# Fitting a nanobody to Immunity protein 70

Immunity protein 70 is a small protein from Actinomycetes. The site considered here is mostly helical, with a short acidic loop and a mix of hydrophobic and charged side chains.

The target sequence: MSGGREQTVEEALDELRSEFGADDGSFLLQLRIDLTWDRAAFARLAAAMRVVCERYDRREAPDRWLVEGFRSIPSWVAGHTAHPSFPRPEPESYYVASLDRLRDLAACFLHGIK

The starting nanobody: QVQLQESGGGLVQAGGSLRLSCTTSGFTSGVKSLSWFRQAPGEEREFVGAIFVLLGITDYADSVKGRFTISRDNAKNTFYLQMNSLKTEDTAVYYCAKKAPGGIFDRAEDYDYWGQGTQVTVSS

Predicted structure:
Amino acid sequence: MSGGREQTVEEALDELRSEFGADDGSFLLQLRIDLTWDRAAFARLAAAMRVVCERYDRREAPDRWLVEGFRSIPSWVAGHTAHPSFPRPEPESYYVASLDRLRDLAACFLHGIK
Amino acid sequence: QVQLQESGGGLVQAGGSLRLSCTTSGFTSGVKSLSWFRQAPGEEREFVGAIFVLLGITDYADSVKGRFTISRDNAKNTFYLQMNSLKTEDTAVYYCAKKAPGGIFDRAEDYDYWGQGTQVTVSS
Repeated sequence: MSGGREQTVEEALDELRSEFGADDGSFLLQLRIDLTWDRAAFARLAAAMRVVCERYDRREAPDRWLVEGFRSIPSWVAGHTAHPSFPRPEPESYYVASLDRLRDLAACFLHGIK
Repeated sequence: QVQLQESGGGLVQAGGSLRLSCTTSGFTSGVKSLSWFRQAPGEEREFVGAIFVLLGITDYADSVKGRFTISRDNAKNTFYLQMNSLKTEDTAVYYCAKKAPGGIFDRAEDYDYWGQGTQVTVSS
């Protein structure tokens, strides 16, 4: 977050591929396998989504994997962490804001896409 | 020991179809993403596509979109590449591969695990 140069769209796309692919250290994998909300991994995911939302060149239709990933991730995260056994991050205000952040980023990117 | 093994290659006429298999073993948490590459003689390995299991989505190179489909066996550590409407330019050795964390998906150098490859030859 701090002290770094601005992430490029290409770097953000690669981060999203890694995240959607559930590479080791990804937020999704840690939620699914470790039942852990890793805040640093969430921050990386949200930052990459923001860069794509703000800077992706929409003169051409986005690839299907990207559209489907943005569409799926807010509901997938909310669904997995709604399970009674999942240890949601504290405080609840952070958790709620984080879910809202994912929904906002998805809506931002998907605007104008069917 | 971690292993990937392709099978199902062969000779097929243009316009035909072929299904490749990639059997995975030795991965402790299972395989959550898998990629296919291909290499024609004298060329670099070319990204064909990937499957991202947790979200249930796939990504394809432009040259194969609409013709190739990646899927996974529900019960097993096996992935498939269904190749339809094959063209002579699809002739190559096909590899399945697993990417290292933090690498770039269409960059073959960022893949740690590779199968031995299976030859696909498309005749006109």

Residues are numbered sequentially along each chain, not by an antibody scheme. Each trial changes the nanobody's binding loops (CDR1, CDR2 and CDR3), starting from the best design so far, the incumbent, and is compared with it. All structures and binding outcomes here are computed rather than measured, so they may be mistaken.

## CDR2 and the hydrophobic patch

Trial 1 is L54T/L55I/G102E. The binder's Leu54 and Leu55 both rest on target Leu28 and Trp76, while its Gly102 grazes target Ser18 and Asp23. The variant is predicted to bind worse. It has no reliable placement on the target, so its contacts are unknown. Threonine may cover the patch poorly, or glutamate may repel Asp23, but the changes cannot be separated.

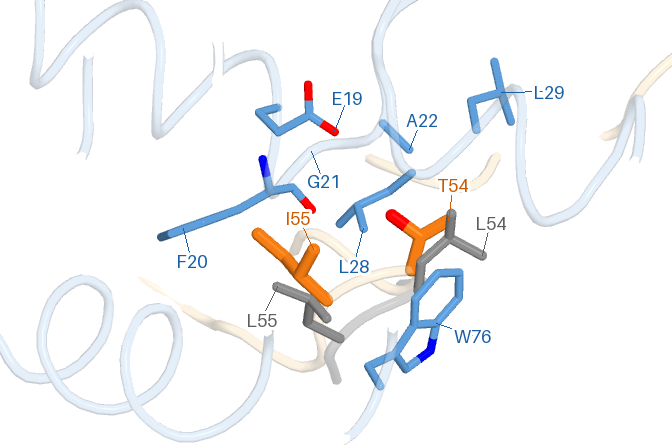
L54T and L55I overlaid on the earlier pose, with old side chains in gray, new ones in orange and target residues, including Phe20, Leu28 and Trp76, in blue. Only one of the repeated predictions is pictured each time, with dashes for its possible hydrogen bonds; the text follows the consensus of the predictions, so the two can differ.

Trial 2, I57V, trims one carbon from a side chain lying against target Trp65 and Glu68. Computed binding goes down. No clear binding mode emerges, though valine may simply be too short to reach that helix.

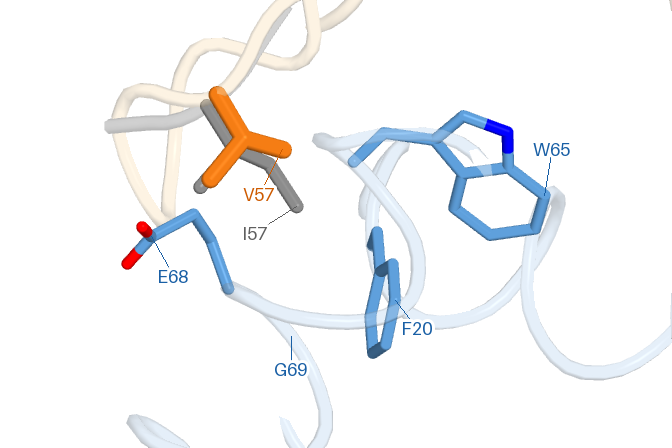
I57V beside target Trp65 and Glu68.

In trial 3, F52S replaces the ring that covers target Phe20 and Gly21. This is expected to be a weaker binder. Its position is uncertain, but a small polar serine probably leaves that nonpolar surface uncovered.

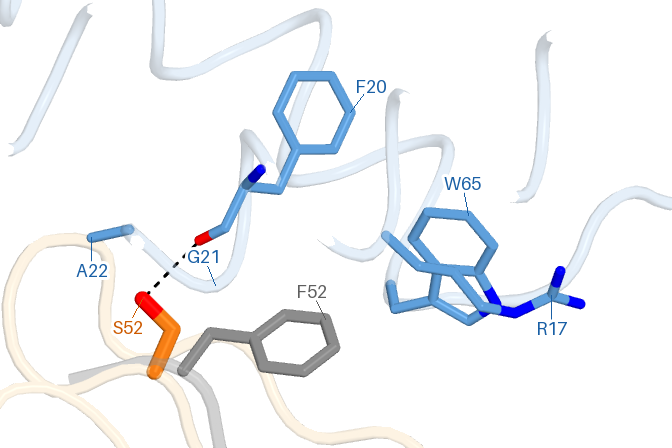
F52S near target Phe20 and Gly21.

Trial 4, F52L, swaps the same ring over target Phe20 and Gly21 for leucine. The design is predicted to bind far more tightly and becomes the incumbent. Leu52 keeps the Phe20 contact, and binder Asp59 now meets target Arg64 and hydrogen-bonds to the backbone of target Trp65. A less bulky hydrophobic group may let the whole loop settle better.

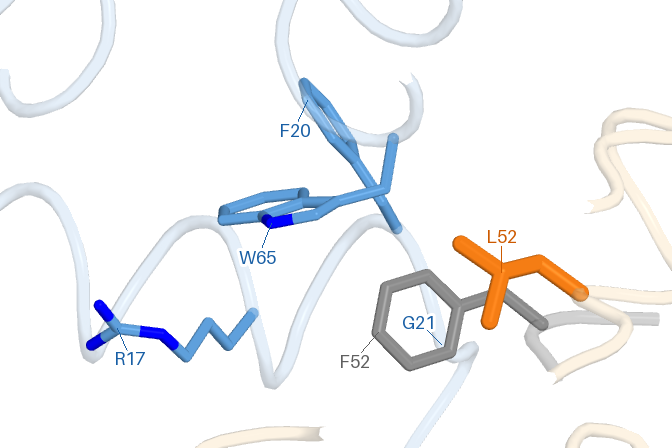
F52L with target Phe20, Gly21 and Trp65.

## The flanks of the patch

Trial 5 makes S33R in CDR1, where serine sits against target Gly21. Computed binding falls sharply, and no dependable complex is modelled. Arginine may be too long for this close approach, or its charge may be unwelcome near target Arg17.

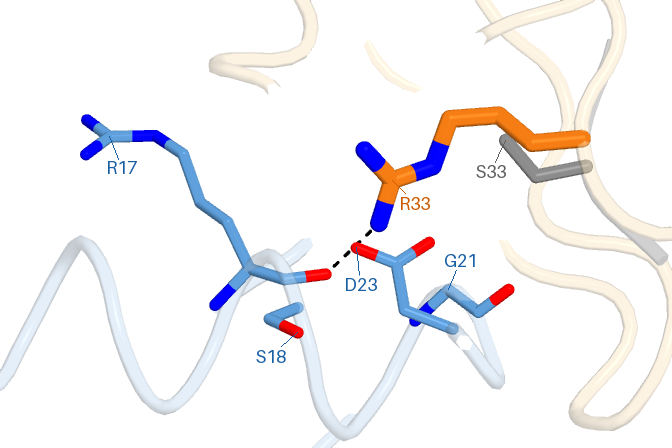
S33R near target Arg17, Gly21 and Asp23.

Trial 6, I57L, moves a branch on the side chain touching target Glu68. The variant is predicted to bind much worse, with no trustworthy structure to show why. Since valine also loses here, the position seems to need isoleucine's shape as well as its hydrophobicity.

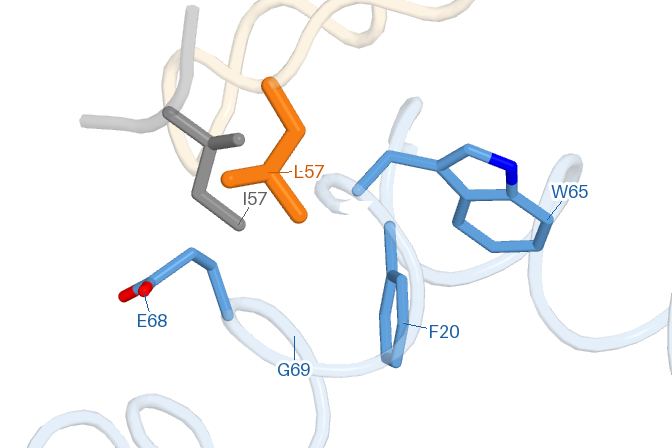
I57L next to target Trp65, Glu68 and Gly69.

## Around target Trp76 and Phe20

Trial 7 combines S29R/L54R/D59I. Binder Ser29 only brushes the target, Leu54 nestles among target Leu28, Leu29, Arg32 and Trp76, and Asp59 meets target Arg64 and Trp65. The result is expected to be a much weaker binder. Its contacts are unresolved, but arginine at 54 could repel Arg32, and isoleucine at 59 removes a negative charge beside Arg64.

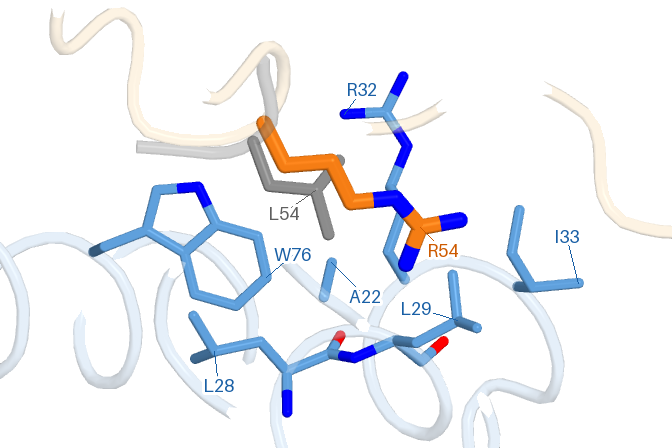
L54R overlaid on the earlier pose, among target Leu28, Arg32 and Trp76.

Trial 8 is L52I/L54V/G102Y. The two leucines cover target Phe20 and Trp76 respectively, and the backbone of binder Gly102 hydrogen-bonds to target Asp23. Computed binding drops steeply, leaving no credible pose. The reshaped side chains may fit less snugly, or tyrosine may lack room where glycine approaches the target.

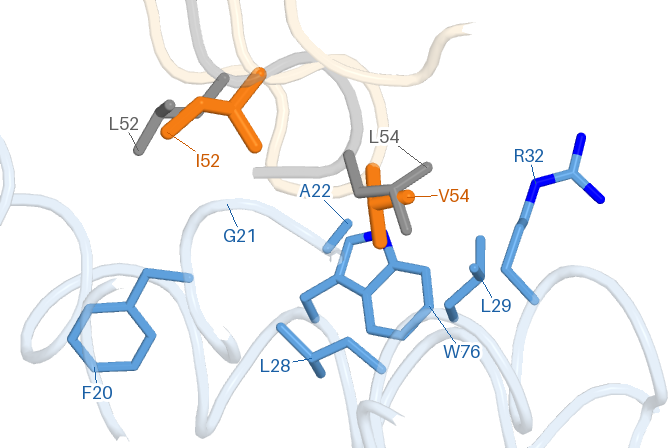
L52I and L54V with target Phe20, Leu28 and Trp76.

In trial 9, L54M/L55D/P101Q alters both leucines on target Trp76 and a proline against target Asp23. Binder Leu55 also touches target Phe20, Leu28 and Ile73. This variant is predicted to bind far more weakly and cannot be placed with confidence. Burying aspartate in such oily surroundings is a plausible cost, though it is not tested alone.

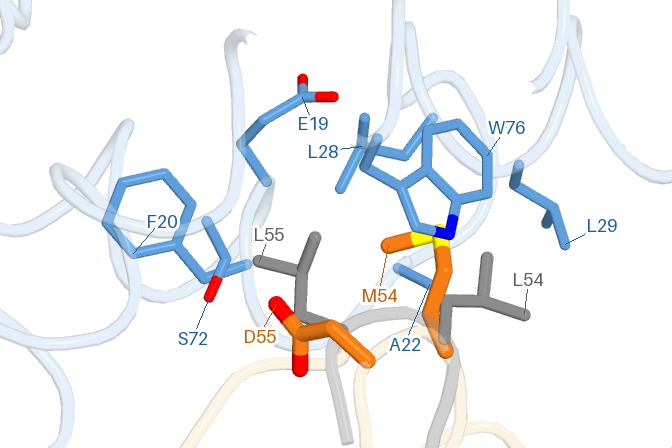
L54M and L55D overlaid on the earlier pose, near target Phe20, Leu28 and Trp76.

Trial 10 makes L52W/A100R/R107K. Binder Leu52 rests on target Phe20, Ala100 skims target Asp23, and Arg107 has no lasting contact. Predicted binding is much worse. The bound arrangement is unclear, but tryptophan may crowd a spot where leucine already outperforms phenylalanine.

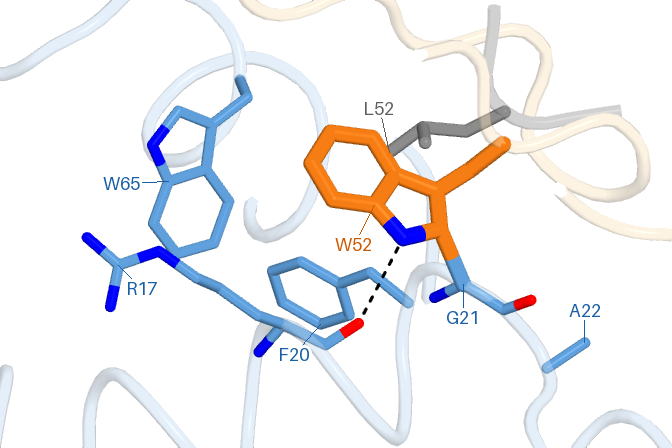
L52W beside target Phe20, Gly21 and Trp65.

## Where CDR1 and CDR3 flank the acidic loop

Trial 11 is K32Y/L55F/K99R. Binder Lys32 lies on target Ala22 and Leu29, Leu55 fills the hydrophobic patch, and Lys99 forms a salt bridge with target Asp23. Computed binding is about the same, so the incumbent stays.

The new Tyr32 reaches target Ile33, Phe55 adds target Gly69, and Arg99 keeps the salt bridge while hydrogen-bonding to the backbone of target Arg17. Binder Asp59 loses its bond to target Trp65, which may offset these gains.

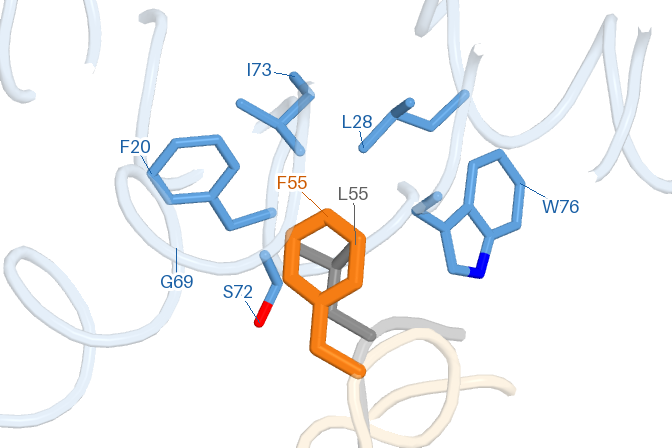
L55F among target Phe20, Gly69, Ile73 and Trp76.

Trial 12, K32Y/K99R/A100R, changes the same two lysines, on target Leu29 and Asp23, plus the alanine that skims Asp23. It is predicted to bind better, and all three changes carry forward.

Tyr32 lies across target Leu29 and Ile33, a suitable surface for an aromatic ring. Arg99 again links Asp23 and the Arg17 backbone, as arginine's several hydrogen-bond donors allow. Arg100 hardly touches the target, though its charge may complement the acidic loop. The advantage over trial 11 could come from keeping Leu55, adding Arg100, or both.

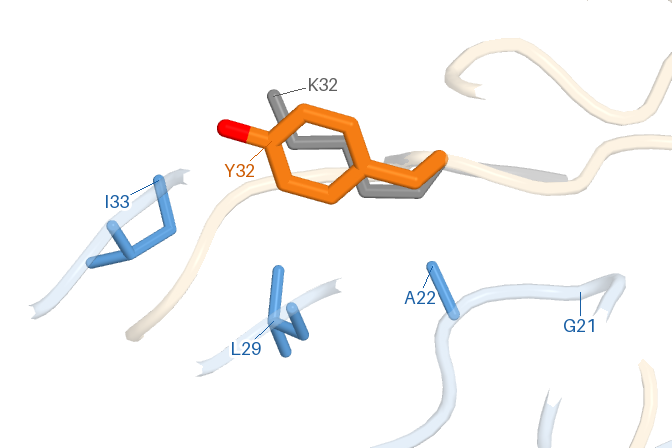
K32Y with target Ala22, Leu29 and Ile33.

## Along the helix from target Glu10 to Gly21

Trial 13, L52Q, puts an amide in place of the leucine on target Phe20. Computed binding goes down a long way. Yet Gln52 touches target Phe20, Gly21 and Ala22 and hydrogen-bonds to the Phe20 backbone. That bond probably fails to repay the cost of stripping water from the amide. Elsewhere, binder Phe105 leaves target Arg17, and binder Lys65 comes near the similarly charged target Arg64.

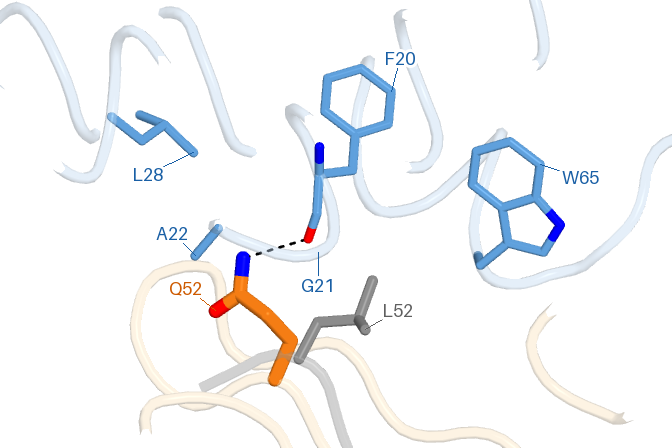
L52Q near target Phe20, Gly21 and Ala22.

Trial 14 combines S33Q/L54I/I104Y. Binder Ser33 touches target Gly21, Leu54 contacts target Leu28 and Trp76 among others, and Ile104 just reaches target Arg17. The variant is expected to be a stronger binder and takes over as the incumbent.

Gln33 stays on Gly21, Ile54 adds target Leu29, and Tyr104 leans on Arg17 while hydrogen-bonding to target Glu10. Binder Gly102 gains a backbone bond to target Ser18, although binder Lys98 loses a salt bridge to target Asp23. Tyrosine's ring and hydroxyl seem well matched to this charged helix, but no single change can take the credit.

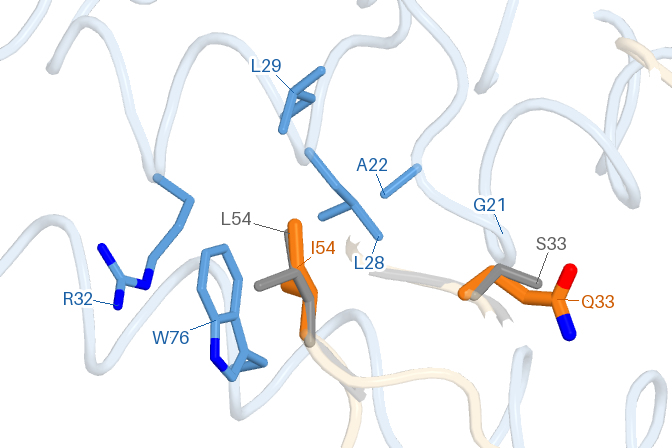
S33Q and L54I with target Gly21, Leu29 and Trp76.

## Target Asp23 and the neighboring patch

Trial 15 is Q33S/L55F/R99K. Binder Gln33 sits on target Gly21, Leu55 occupies the patch, and Arg99 links target Arg17 and Asp23. The design is predicted to bind much more weakly.

Ser33 and Phe55 keep their predecessors' partners, while Lys99 retains only the salt bridge. Binder Ile54 loses target Leu28 and Leu29, along with its backbone bond to target Trp76. Phenylalanine may displace its neighbor in this setting, and the missing Arg17 bond may add to the cost.

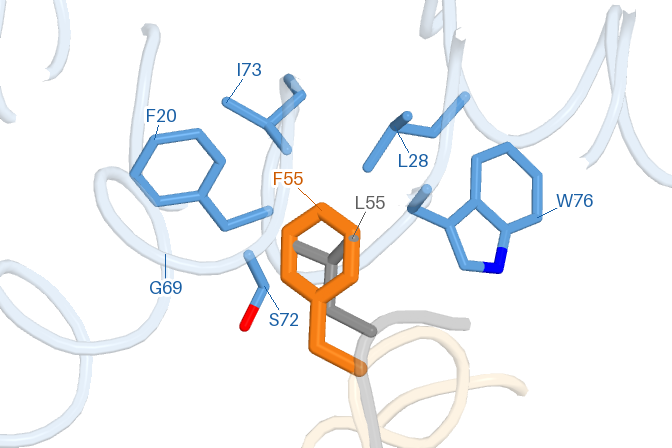
L55F beside target Phe20, Leu28 and Trp76.

Trial 16, R99Y, changes only the arginine joining target Arg17 and Asp23. This is expected to be a far weaker binder, so arginine stays. Tyr99 hydrogen-bonds to both partners but cannot form a salt bridge, and binder Gly102 loses its backbone bonds to target Arg17, Ser18 and Asp23. The neutral ring probably both sacrifices the charge pairing and unseats CDR3.

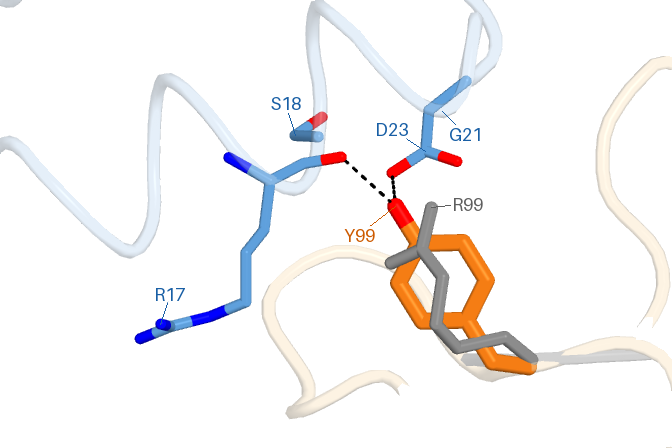
R99Y with target Arg17, Ser18 and Asp23.

## The whole interface

The best design overall is that of trial 14, which carries K32Y/S33Q/F52L/L54I/K99R/A100R/I104Y. It has a confidently modelled interface and is predicted to bind far better than the start.

Its sequence: QVQLQESGGGLVQAGGSLRLSCTTSGFTSGVYQLSWFRQAPGEEREFVGAILVILGITDYADSVKGRFTISRDNAKNTFYLQMNSLKTEDTAVYYCAKRRPGGYFDRAEDYDYWGQGTQVTVSS

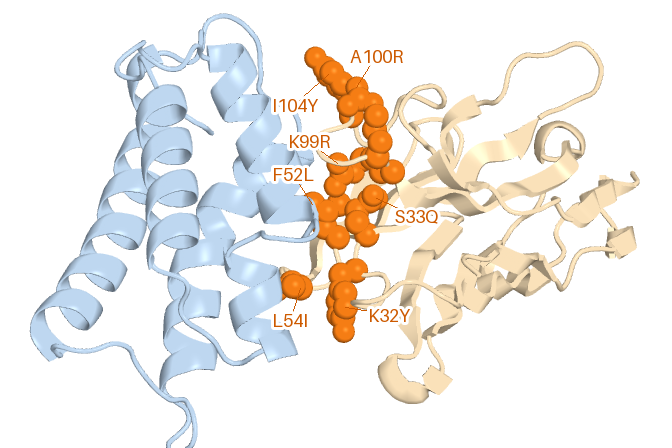
The final complex, with the target in pale blue, the binder in pale orange and side chains that differ from the start as orange spheres.

The predictions favor medium-sized aliphatic side chains in CDR2: leucine at 52 on target Phe20, isoleucine or leucine at 54 and leucine at 55 around target Leu28 and Trp76, and isoleucine at 57 against target Glu68. In CDR3 they favor a positive charge at 99 for target Asp23, preferably arginine, with Gly102 supplying backbone hydrogen bonds. Tyrosines at 32 and 104 extend the interface to target Ile33 and Glu10, though they, like binder Gln33, are tested only in combinations.

Single changes argue against polar residues at binder position 52, valine or leucine at 57, arginine at 33 and tyrosine at 99. Combinations suggest, less firmly, avoiding charges at 54 and 55, tryptophan at 52 and large side chains at 102. Above all, the predictions favor a close hydrophobic fit beside an intact salt bridge, and extra contacts do not make up for losing either.